User: The target is a putative ArsR-family transcriptional regulator from Halapricum, possibly a single domain of it.

Target sequence: MREPIMDECLQLLADGRRRRVIRCLQAAGETTVEDLTVRLLADSPDNSREKIHAELHHTHLPKLQSYGIVEYDRDSGAVQYHAHDGLEQVMDSLPVQTIVPPVKAGNR

Starting minibinder: SNVKEFGLTARVAKRLLIFFVTASDIYHKTGDEKAAEKSLKKLLKKFPKKDAEGMVEFLEANNDGTEDYTTVLKIFKKVAKQL

This is the structural model for those sequences.
Amino acid sequence: MREPIMDECLQLLADGRRRRVIRCLQAAGETTVEDLTVRLLADSPDNSREKIHAELHHTHLPKLQSYGIVEYDRDSGAVQYHAHDGLEQVMDSLPVQTIVPPVKAGNR
Amino acid sequence: SNVKEFGLTARVAKRLLIFFVTASDIYHKTGDEKAAEKSLKKLLKKFPKKDAEGMVEFLEANNDGTEDYTTVLKIFKKVAKQL
């Protein structure tokens, strides 16, 4: 793995919410910014939905898109994951996170 | 920017990322900055100070200002200075 891949990994993986977004996308392949907002809010219930959505919309998803990790359609809210072998290898070597299962909302 | 400009190899940068992420996860789960700091003190205890400081400089240059990143970087910087 060369320095450009590590540079990307450091920039993308230093933020805990962004790491969680990537984990969700690895599992699902495709989701929406609304679904990601619900998932992140469940892990941080003291935060507001609007704050988390704004961070996703303005910061996390655009940054992931600029590195080719996602395609984010702002009009539909659709988020498509593009697997990045170098990023996934680094993520596999990170400490295992104890992720509290999402609260089952029953519906969306 | 790239890790080479800050005196880091990819191997060293990966180890330091693992330490940073470990502390970040503690902070994210608990909100406890002291617990995250304690973890980093243990992980960095015998780590070369120059490499830890290079990582701080890289992370500062690439900080996008999110709350989690900024908070954990502050803690990492504090520990790196004390090595």

Where do they meet?

Advisor: The site combines a nonpolar patch, including target Met6, Leu10, Ala14, Leu94 and Pro95, with a charged stretch in which Asp15 precedes a run of arginines, Arg17 to Arg20. The binder's first helix lies across the patch and reaches target Arg19. Its third helix meets target Leu10 and Gln11, while the following loop and fourth helix approach the charged stretch. All structures and binding effects here are computational estimates, which experiments would have to confirm.

User: Binder Val21 rests against target Arg19, Leu94 and Pro95, while binder Asp64, in the loop, forms salt bridges with target Arg18 and Lys63. What does Val21→Arg/Asp64→Asn do?

Advisor: This mutant is predicted to be very harmful relative to the start, which remains the incumbent, or best design so far. No reliable binding arrangement emerges. Arginine probably crowds a nonpolar spot and repels target Arg19, while asparagine gives up a negative charge. Either could be responsible.

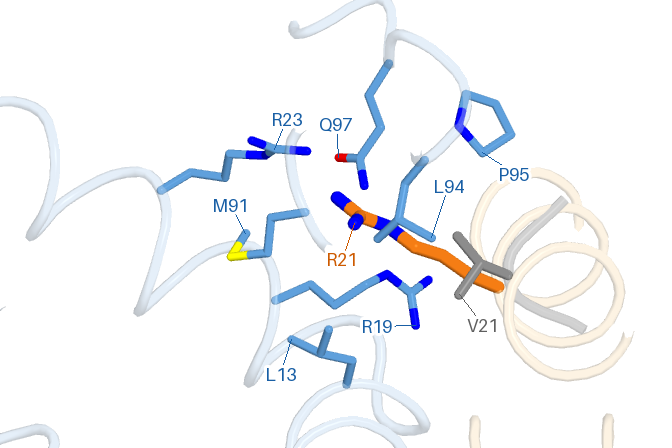
Val21→Arg is overlaid on the earlier pose, with the old side chain gray, the new one orange and target residues, including Arg19, Leu94 and Pro95, blue. Each close-up shows one of several predicted models, with close polar atoms joined by dashes; some don't hold up in repeat predictions, and the text doesn't count them.

User: What about Val3→Lys/His28→Glu? Binder Val3 makes a backbone hydrogen bond to target Asp7, and binder His28 only grazes target Arg17 and Ser44.

Advisor: The pair is expected to reduce affinity sharply. Glu28 gains a salt bridge with target Arg20, but Lys3 has no lasting contact. The new bridge apparently cannot repay what is lost with valine, histidine or both.

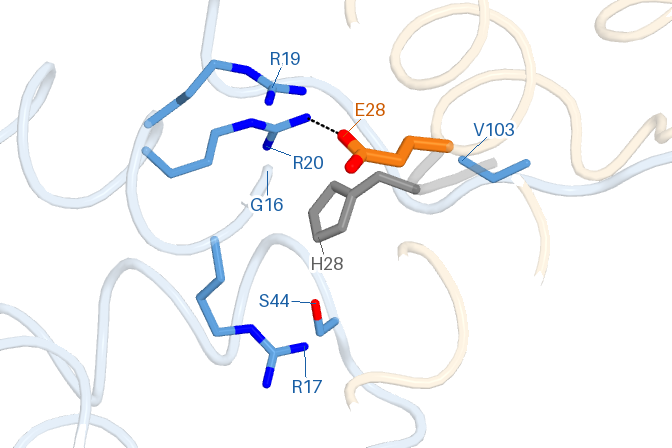
His28→Glu is shown with target Arg17, Arg19, Arg20 and Ser44.

User: In the binder's first helix, Asp25 pairs with target Arg19 and touches Gln97, while Lys29 brushes target Gln97 and Thr98. How does Asp25→Lys/Lys29→Tyr fare?

Advisor: It is predicted to be strongly harmful, and the binder cannot be placed with confidence. Reversing the charge opposite target Arg19 plausibly turns attraction into repulsion, though tyrosine may contribute.

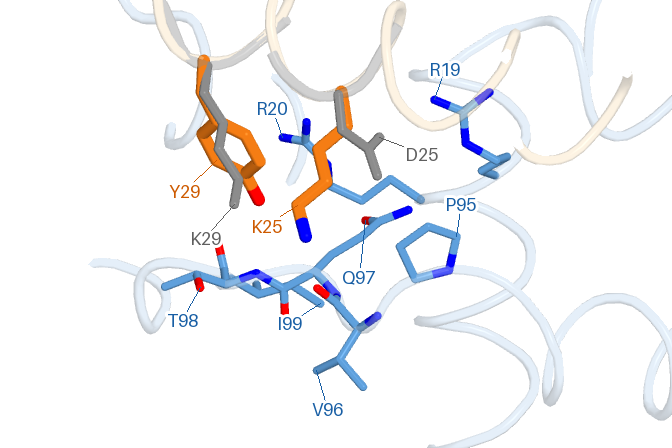
Asp25→Lys/Lys29→Tyr is overlaid on the earlier pose near target Arg19, Arg20 and Gln97.

User: Binder Phe58, in the third helix, leans on target Leu10. What follows from Phe58→Asp?

Advisor: This change alone is expected to reduce affinity greatly. Asp58 hardly reaches the leucine, and the binder shifts, gaining contacts with target Gln89 and Val90 but losing the Val3 hydrogen bond. A short, charged side chain probably cannot cover a nonpolar surface as the ring does.

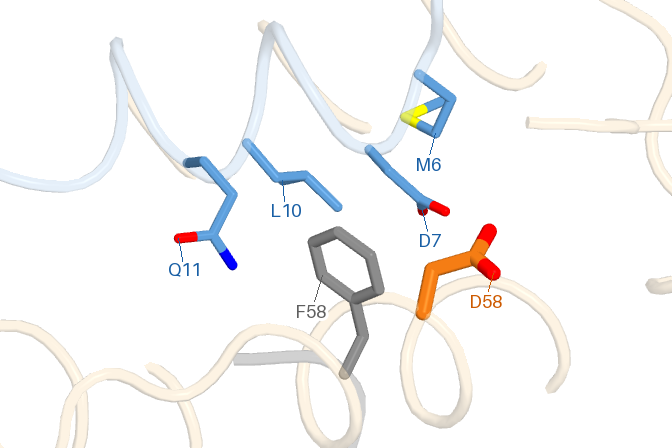
Phe58→Asp appears beside target Met6, Asp7, Leu10 and Gln11.

User: And Ile18→Val/Phe58→Asp, which also shortens the first-helix residue lying against target Pro95?

Advisor: The combination is predicted to be very harmful too. In a shifted pose, Val18 meets target Val90 and Ser93, while Asp58 only skims target Met1 and Leu10. Valine's contacts seem unable to compensate for the missing ring.

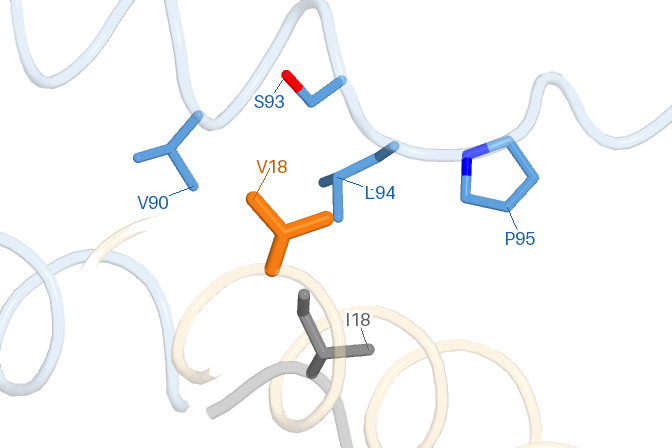
Ile18→Val is shown among target Val90, Ser93, Leu94 and Pro95.

User: Binder Leu17, in the first helix, also touches target Leu10. What happens with Leu17→Lys?

Advisor: Lysine is expected to reduce affinity severely, with no dependable pose remaining. Burying a charge against nonpolar residues means stripping away its water without supplying a partner, which is the likely cost here.

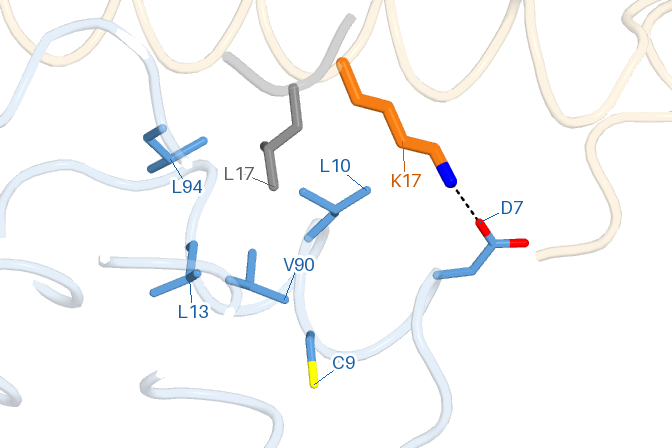
Leu17→Lys is drawn with target Leu10, Leu13, Val90 and Leu94.

User: Lys14→Glu/Phe58→Asp replaces the first-helix lysine lying on target Met6 and the ring on target Leu10. What is the effect?

Advisor: The prediction is strongly harmful, and the binder's placement becomes uncertain. Since Phe58→Asp does so poorly alone, this says little about Glu14.

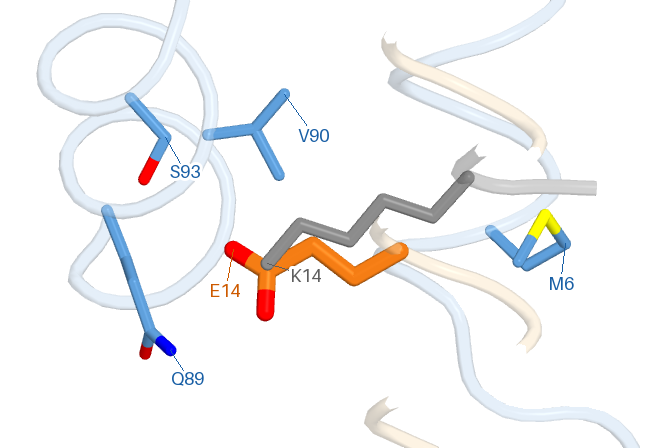
Lys14→Glu appears with target Met6, Gln89, Val90 and Ser93.

User: How about Val3→Pro/Lys29→Glu, at the backbone bond to target Asp7 and the faint contact with target Gln97 and Thr98?

Advisor: Together they are predicted to be harmless but no better, so the start stays the incumbent. Pro3 settles against target Met6, and Glu29 pairs with target Arg20. The binder also moves, its Phe20 leaving target Ala14, so gains and losses may cancel.

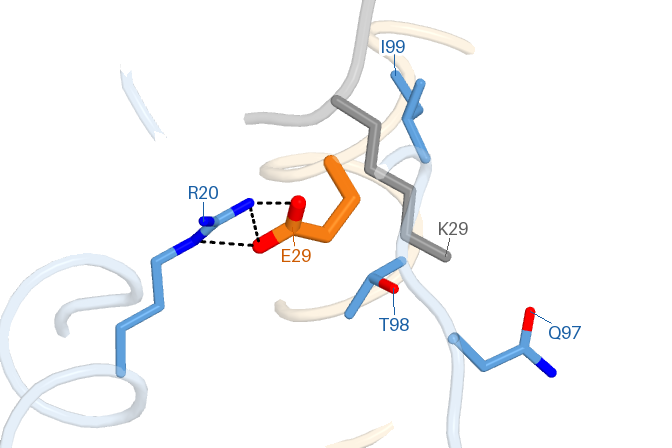
Lys29→Glu is shown near target Arg20, Gln97 and Thr98.

User: Binder Asp25 pairs with target Arg19, and binder Asp64 with target Arg18 and Lys63. What does Asp25→Ile/Asp64→Thr give?

Advisor: It is expected to reduce affinity substantially, and no trustworthy pose results. Neither replacement can form a salt bridge, suggesting that at least one of these acids matters for engaging the target's positive charges.

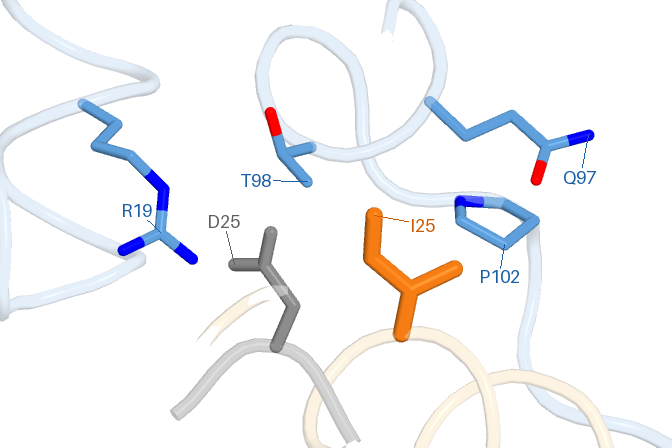
Asp25→Ile is drawn beside target Arg19, Gln97 and Thr98.

User: Binder Asp68, in the fourth helix, hydrogen-bonds to the backbone of target Gly16 and sits near the like charge of target Asp15. What about Asp68→Glu?

Advisor: This change is predicted to be helpful, and the mutant becomes the incumbent. Glu68 keeps the hydrogen bond, adds a salt bridge with target Arg19 and no longer lies close to Asp15. The extra methylene probably lets the same charge reach a better position. The pose shifts too, bringing binder Val3 and Leu17 against target Met6.

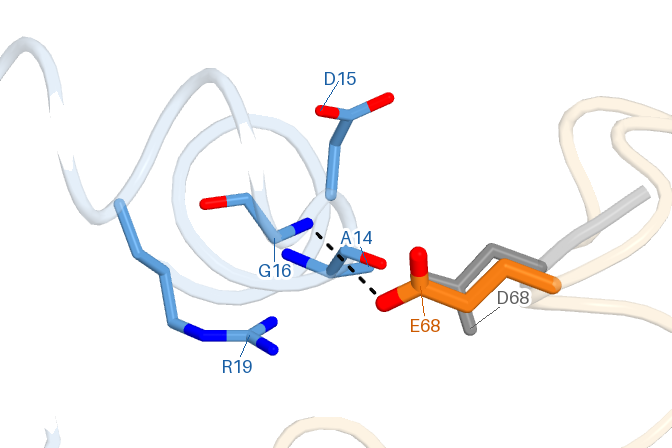
Asp68→Glu is shown with target Asp15, Gly16 and Arg19, the old binder overlaid on the new pose.

User: With Glu68 in place, binder Tyr69 covers target Leu10 and Ala14, and binder Lys29 still grazes target Gln97 and Thr98. How does Lys29→Ser/Tyr69→Trp compare?

Advisor: It is predicted to be markedly harmful. Ser29 has no stable partner, while Trp69 lies on target Ala14 and Asp15, away from Leu10. The bulkier ring may drive the accompanying shift, which puts binder Asp64 near target Asp15, but the two changes are not separated.

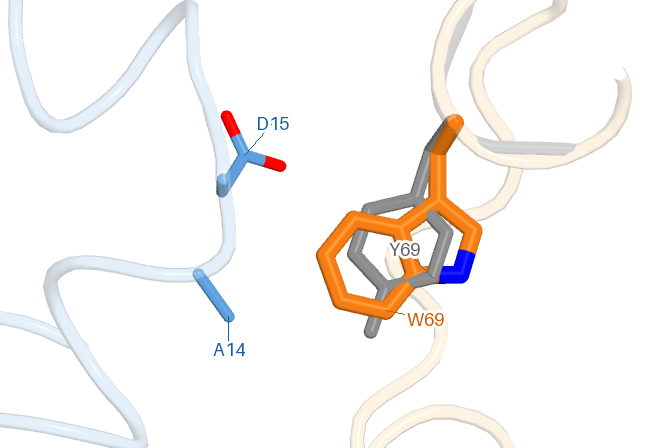
Tyr69→Trp appears beside target Ala14 and Asp15, with the old binder superimposed on the new pose.

User: Binder Glu5 sits in a loop with no regular target contact. What if it changes along with the lightly touching Lys29, as Glu5→Lys/Lys29→Glu?

Advisor: Expected affinity is about unchanged, and neither change is kept. Lys5 finds no partner, while Glu29 bridges to target Arg20. That attraction may only just repay the cost of drawing both charges out of water.

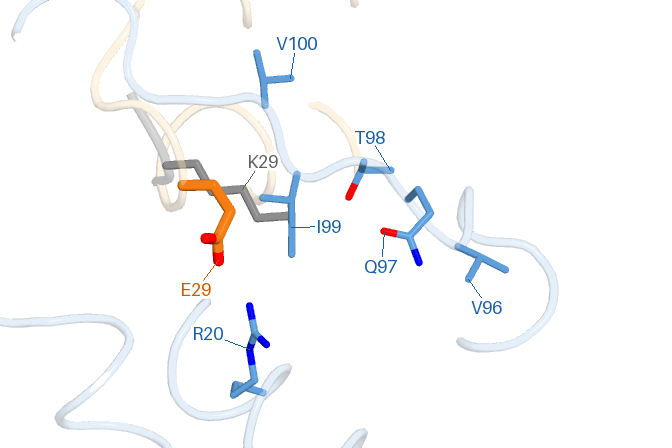
Lys29→Glu is drawn with target Arg20, Gln97, Thr98 and Ile99.

User: And Lys74→Arg, at a fourth-helix position with no persistent target contact?

Advisor: The swap is predicted to be harmless, without benefit, so the incumbent stands. Arginine also stays off the interface and preserves the charge, which presumably explains the indifference.

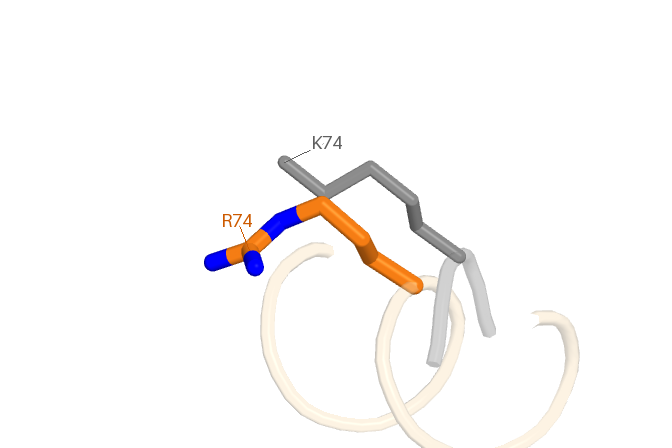
Lys74→Arg is shown with no target residue near enough to draw.

User: Binder Val21 now touches target Arg19 and Leu94, while binder Thr66, in the loop, has no steady partner. What does Val21→Ala/Thr66→Gly do?

Advisor: The pair is expected to enhance affinity, and both changes join Glu68 in the incumbent. Ala21 rests on target Pro95, and Gly66 brushes target Arg17. The binder resettles, restoring its Val3 hydrogen bond to target Asp7 and placing its Lys14 on target Leu10. A smaller side chain may let the helix seat better, or glycine may relax the loop; neither can be credited alone.

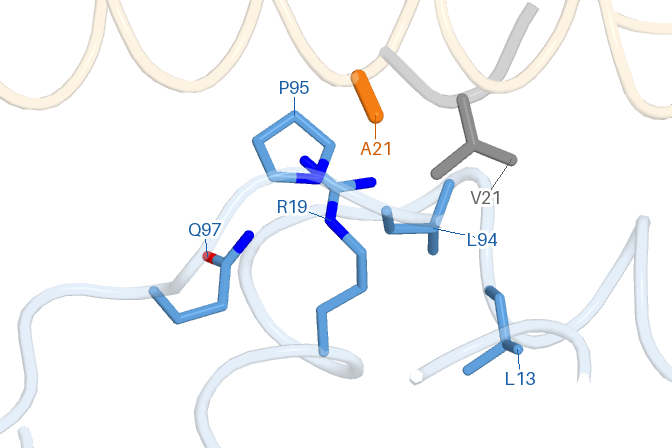
Val21→Ala appears among target Leu13, Arg19, Leu94 and Pro95.

User: In the binder's first helix, Ala10 lightly touches target Met6, Asp7 and Leu10, and Val12 makes no consistent contact. What about Ala10→Ile/Val12→Leu?

Advisor: This mutant is predicted to be highly harmful. Ile10 presses on target Met6, and Leu12 remains off the interface. Hydrogen bonds from binder Lys14 to target Ser93 and from binder His28 to target Asp43 disappear. Added bulk may disturb the helix's fit against the target or within the binder.

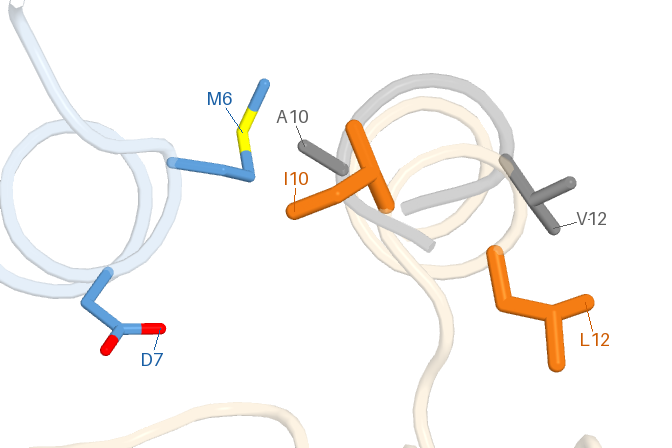
Ala10→Ile/Val12→Leu is shown beside target Met6 and Asp7.

User: Binder Val3 both touches and hydrogen-bonds to target Asp7, and binder Leu17 now spans target Leu10, Leu13 and Ala14. How does Val3→Met/Leu17→Ile fare?

Advisor: It is expected to reduce affinity considerably. Met3 still touches the aspartate but lacks the hydrogen bond, and Ile17 loses target Leu13. Isoleucine branches closer to the backbone than leucine, so shape may matter as well as hydrophobicity, although either change could account for the result.

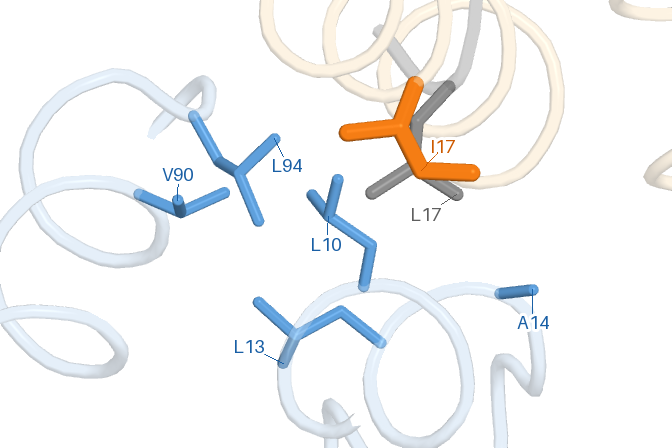
Leu17→Ile is drawn with target Leu10, Leu13 and Ala14.

User: Binder Phe19 has no lasting target contact, and binder Asp64 now pairs with target Arg17 and Arg18, close to Asp15. What comes of Phe19→Pro/Asp64→Glu?

Advisor: The combination is predicted to be helpful, and both changes are carried forward. Glu64 bridges to target Arg18 and Lys63, still near Asp15, while Pro19 stays out of contact. Elsewhere, binder His28 gains a hydrogen bond to target Arg20. The longer acid may fit the positive cluster better, but proline, which usually strains a helix, could also alter how the first helix sits. Their shares are unresolved.

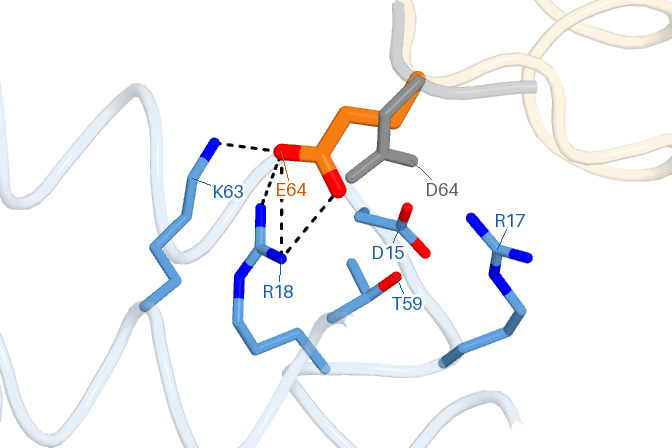
Asp64→Glu appears with target Asp15, Arg17, Arg18 and Lys63.

User: What about Val3→Pro alone, where valine still touches and hydrogen-bonds to target Asp7?

Advisor: It is predicted to be harmless, with no gain, so valine stays. Pro3 makes no sustained contact, suggesting that this hydrogen bond is dispensable here.

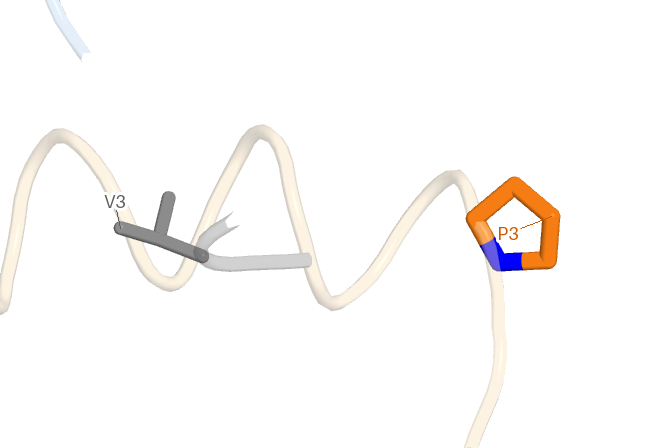
Val3→Pro is shown with the old binder overlaid on the new pose and no target residue close enough to draw.

User: Binder Lys29 now rests on target Gln97, while binder Ala80, in the fourth helix, has no regular contact. What does Lys29→Glu/Ala80→Val do?

Advisor: Predicted affinity stays much the same, and the incumbent is retained. Glu29 only skims target Gln97, Val80 finds no partner, and binder His28 gains contact with target Asp43. Both changed positions appear peripheral.

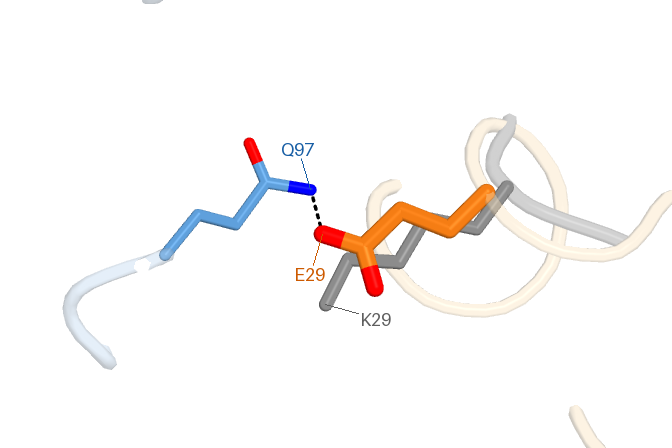
Lys29→Glu is drawn beside target Gln97.

User: Which design is best overall?

Advisor: It carries Phe19→Pro/Val21→Ala/Asp64→Glu/Thr66→Gly/Asp68→Glu, which together are expected to enhance affinity greatly over the start. Its interface is modelled with confidence.

Final sequence: SNVKEFGLTARVAKRLLIPFATASDIYHKTGDEKAAEKSLKKLLKKFPKKDAEGMVEFLEANNEGGEEYTTVLKIFKKVAKQL

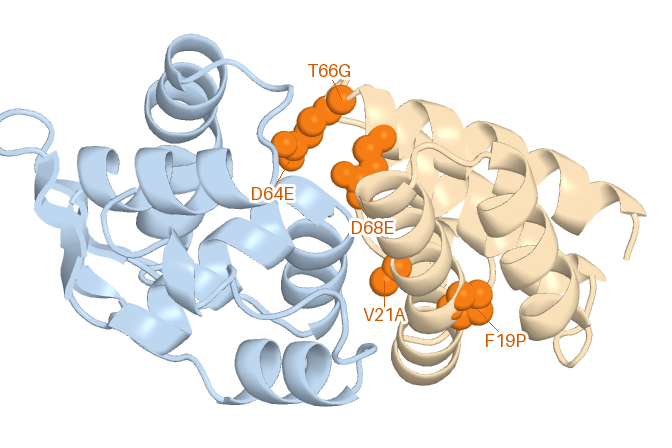
The whole final complex is shown with the target pale blue, the binder pale orange and side chains that differ from the start as orange spheres.

User: What does this target want from a binder?

Advisor: The predictions favor well-fitted nonpolar side chains over the target's hydrophobic patch. In the final design, binder Leu17 meets target Leu13, Ala14 and Leu94, binder Phe58 covers target Leu10 and Gln11, and binder Tyr69 lies on target Ala14 and Asp15. The clearest warnings are lysine at binder position 17 and aspartate at 58, each predicted to be very harmful alone.

They also favor acids facing the target's positive residues: binder Asp25 with target Arg19, binder Glu64 with target Arg18 and Lys63, and binder Glu68, which ends up paired with target Arg20. Glutamate at 68 is the only predicted gain traced to a single change. Placement matters, since mutants with glutamate at binder position 29 bring no expected benefit.

Paired changes suggest, more tentatively, keeping binder positions 10, 21 and 66 small, and avoiding isoleucine at 17, arginine at 21, tryptophan at 69 and the loss of negative charge at 25 or 64.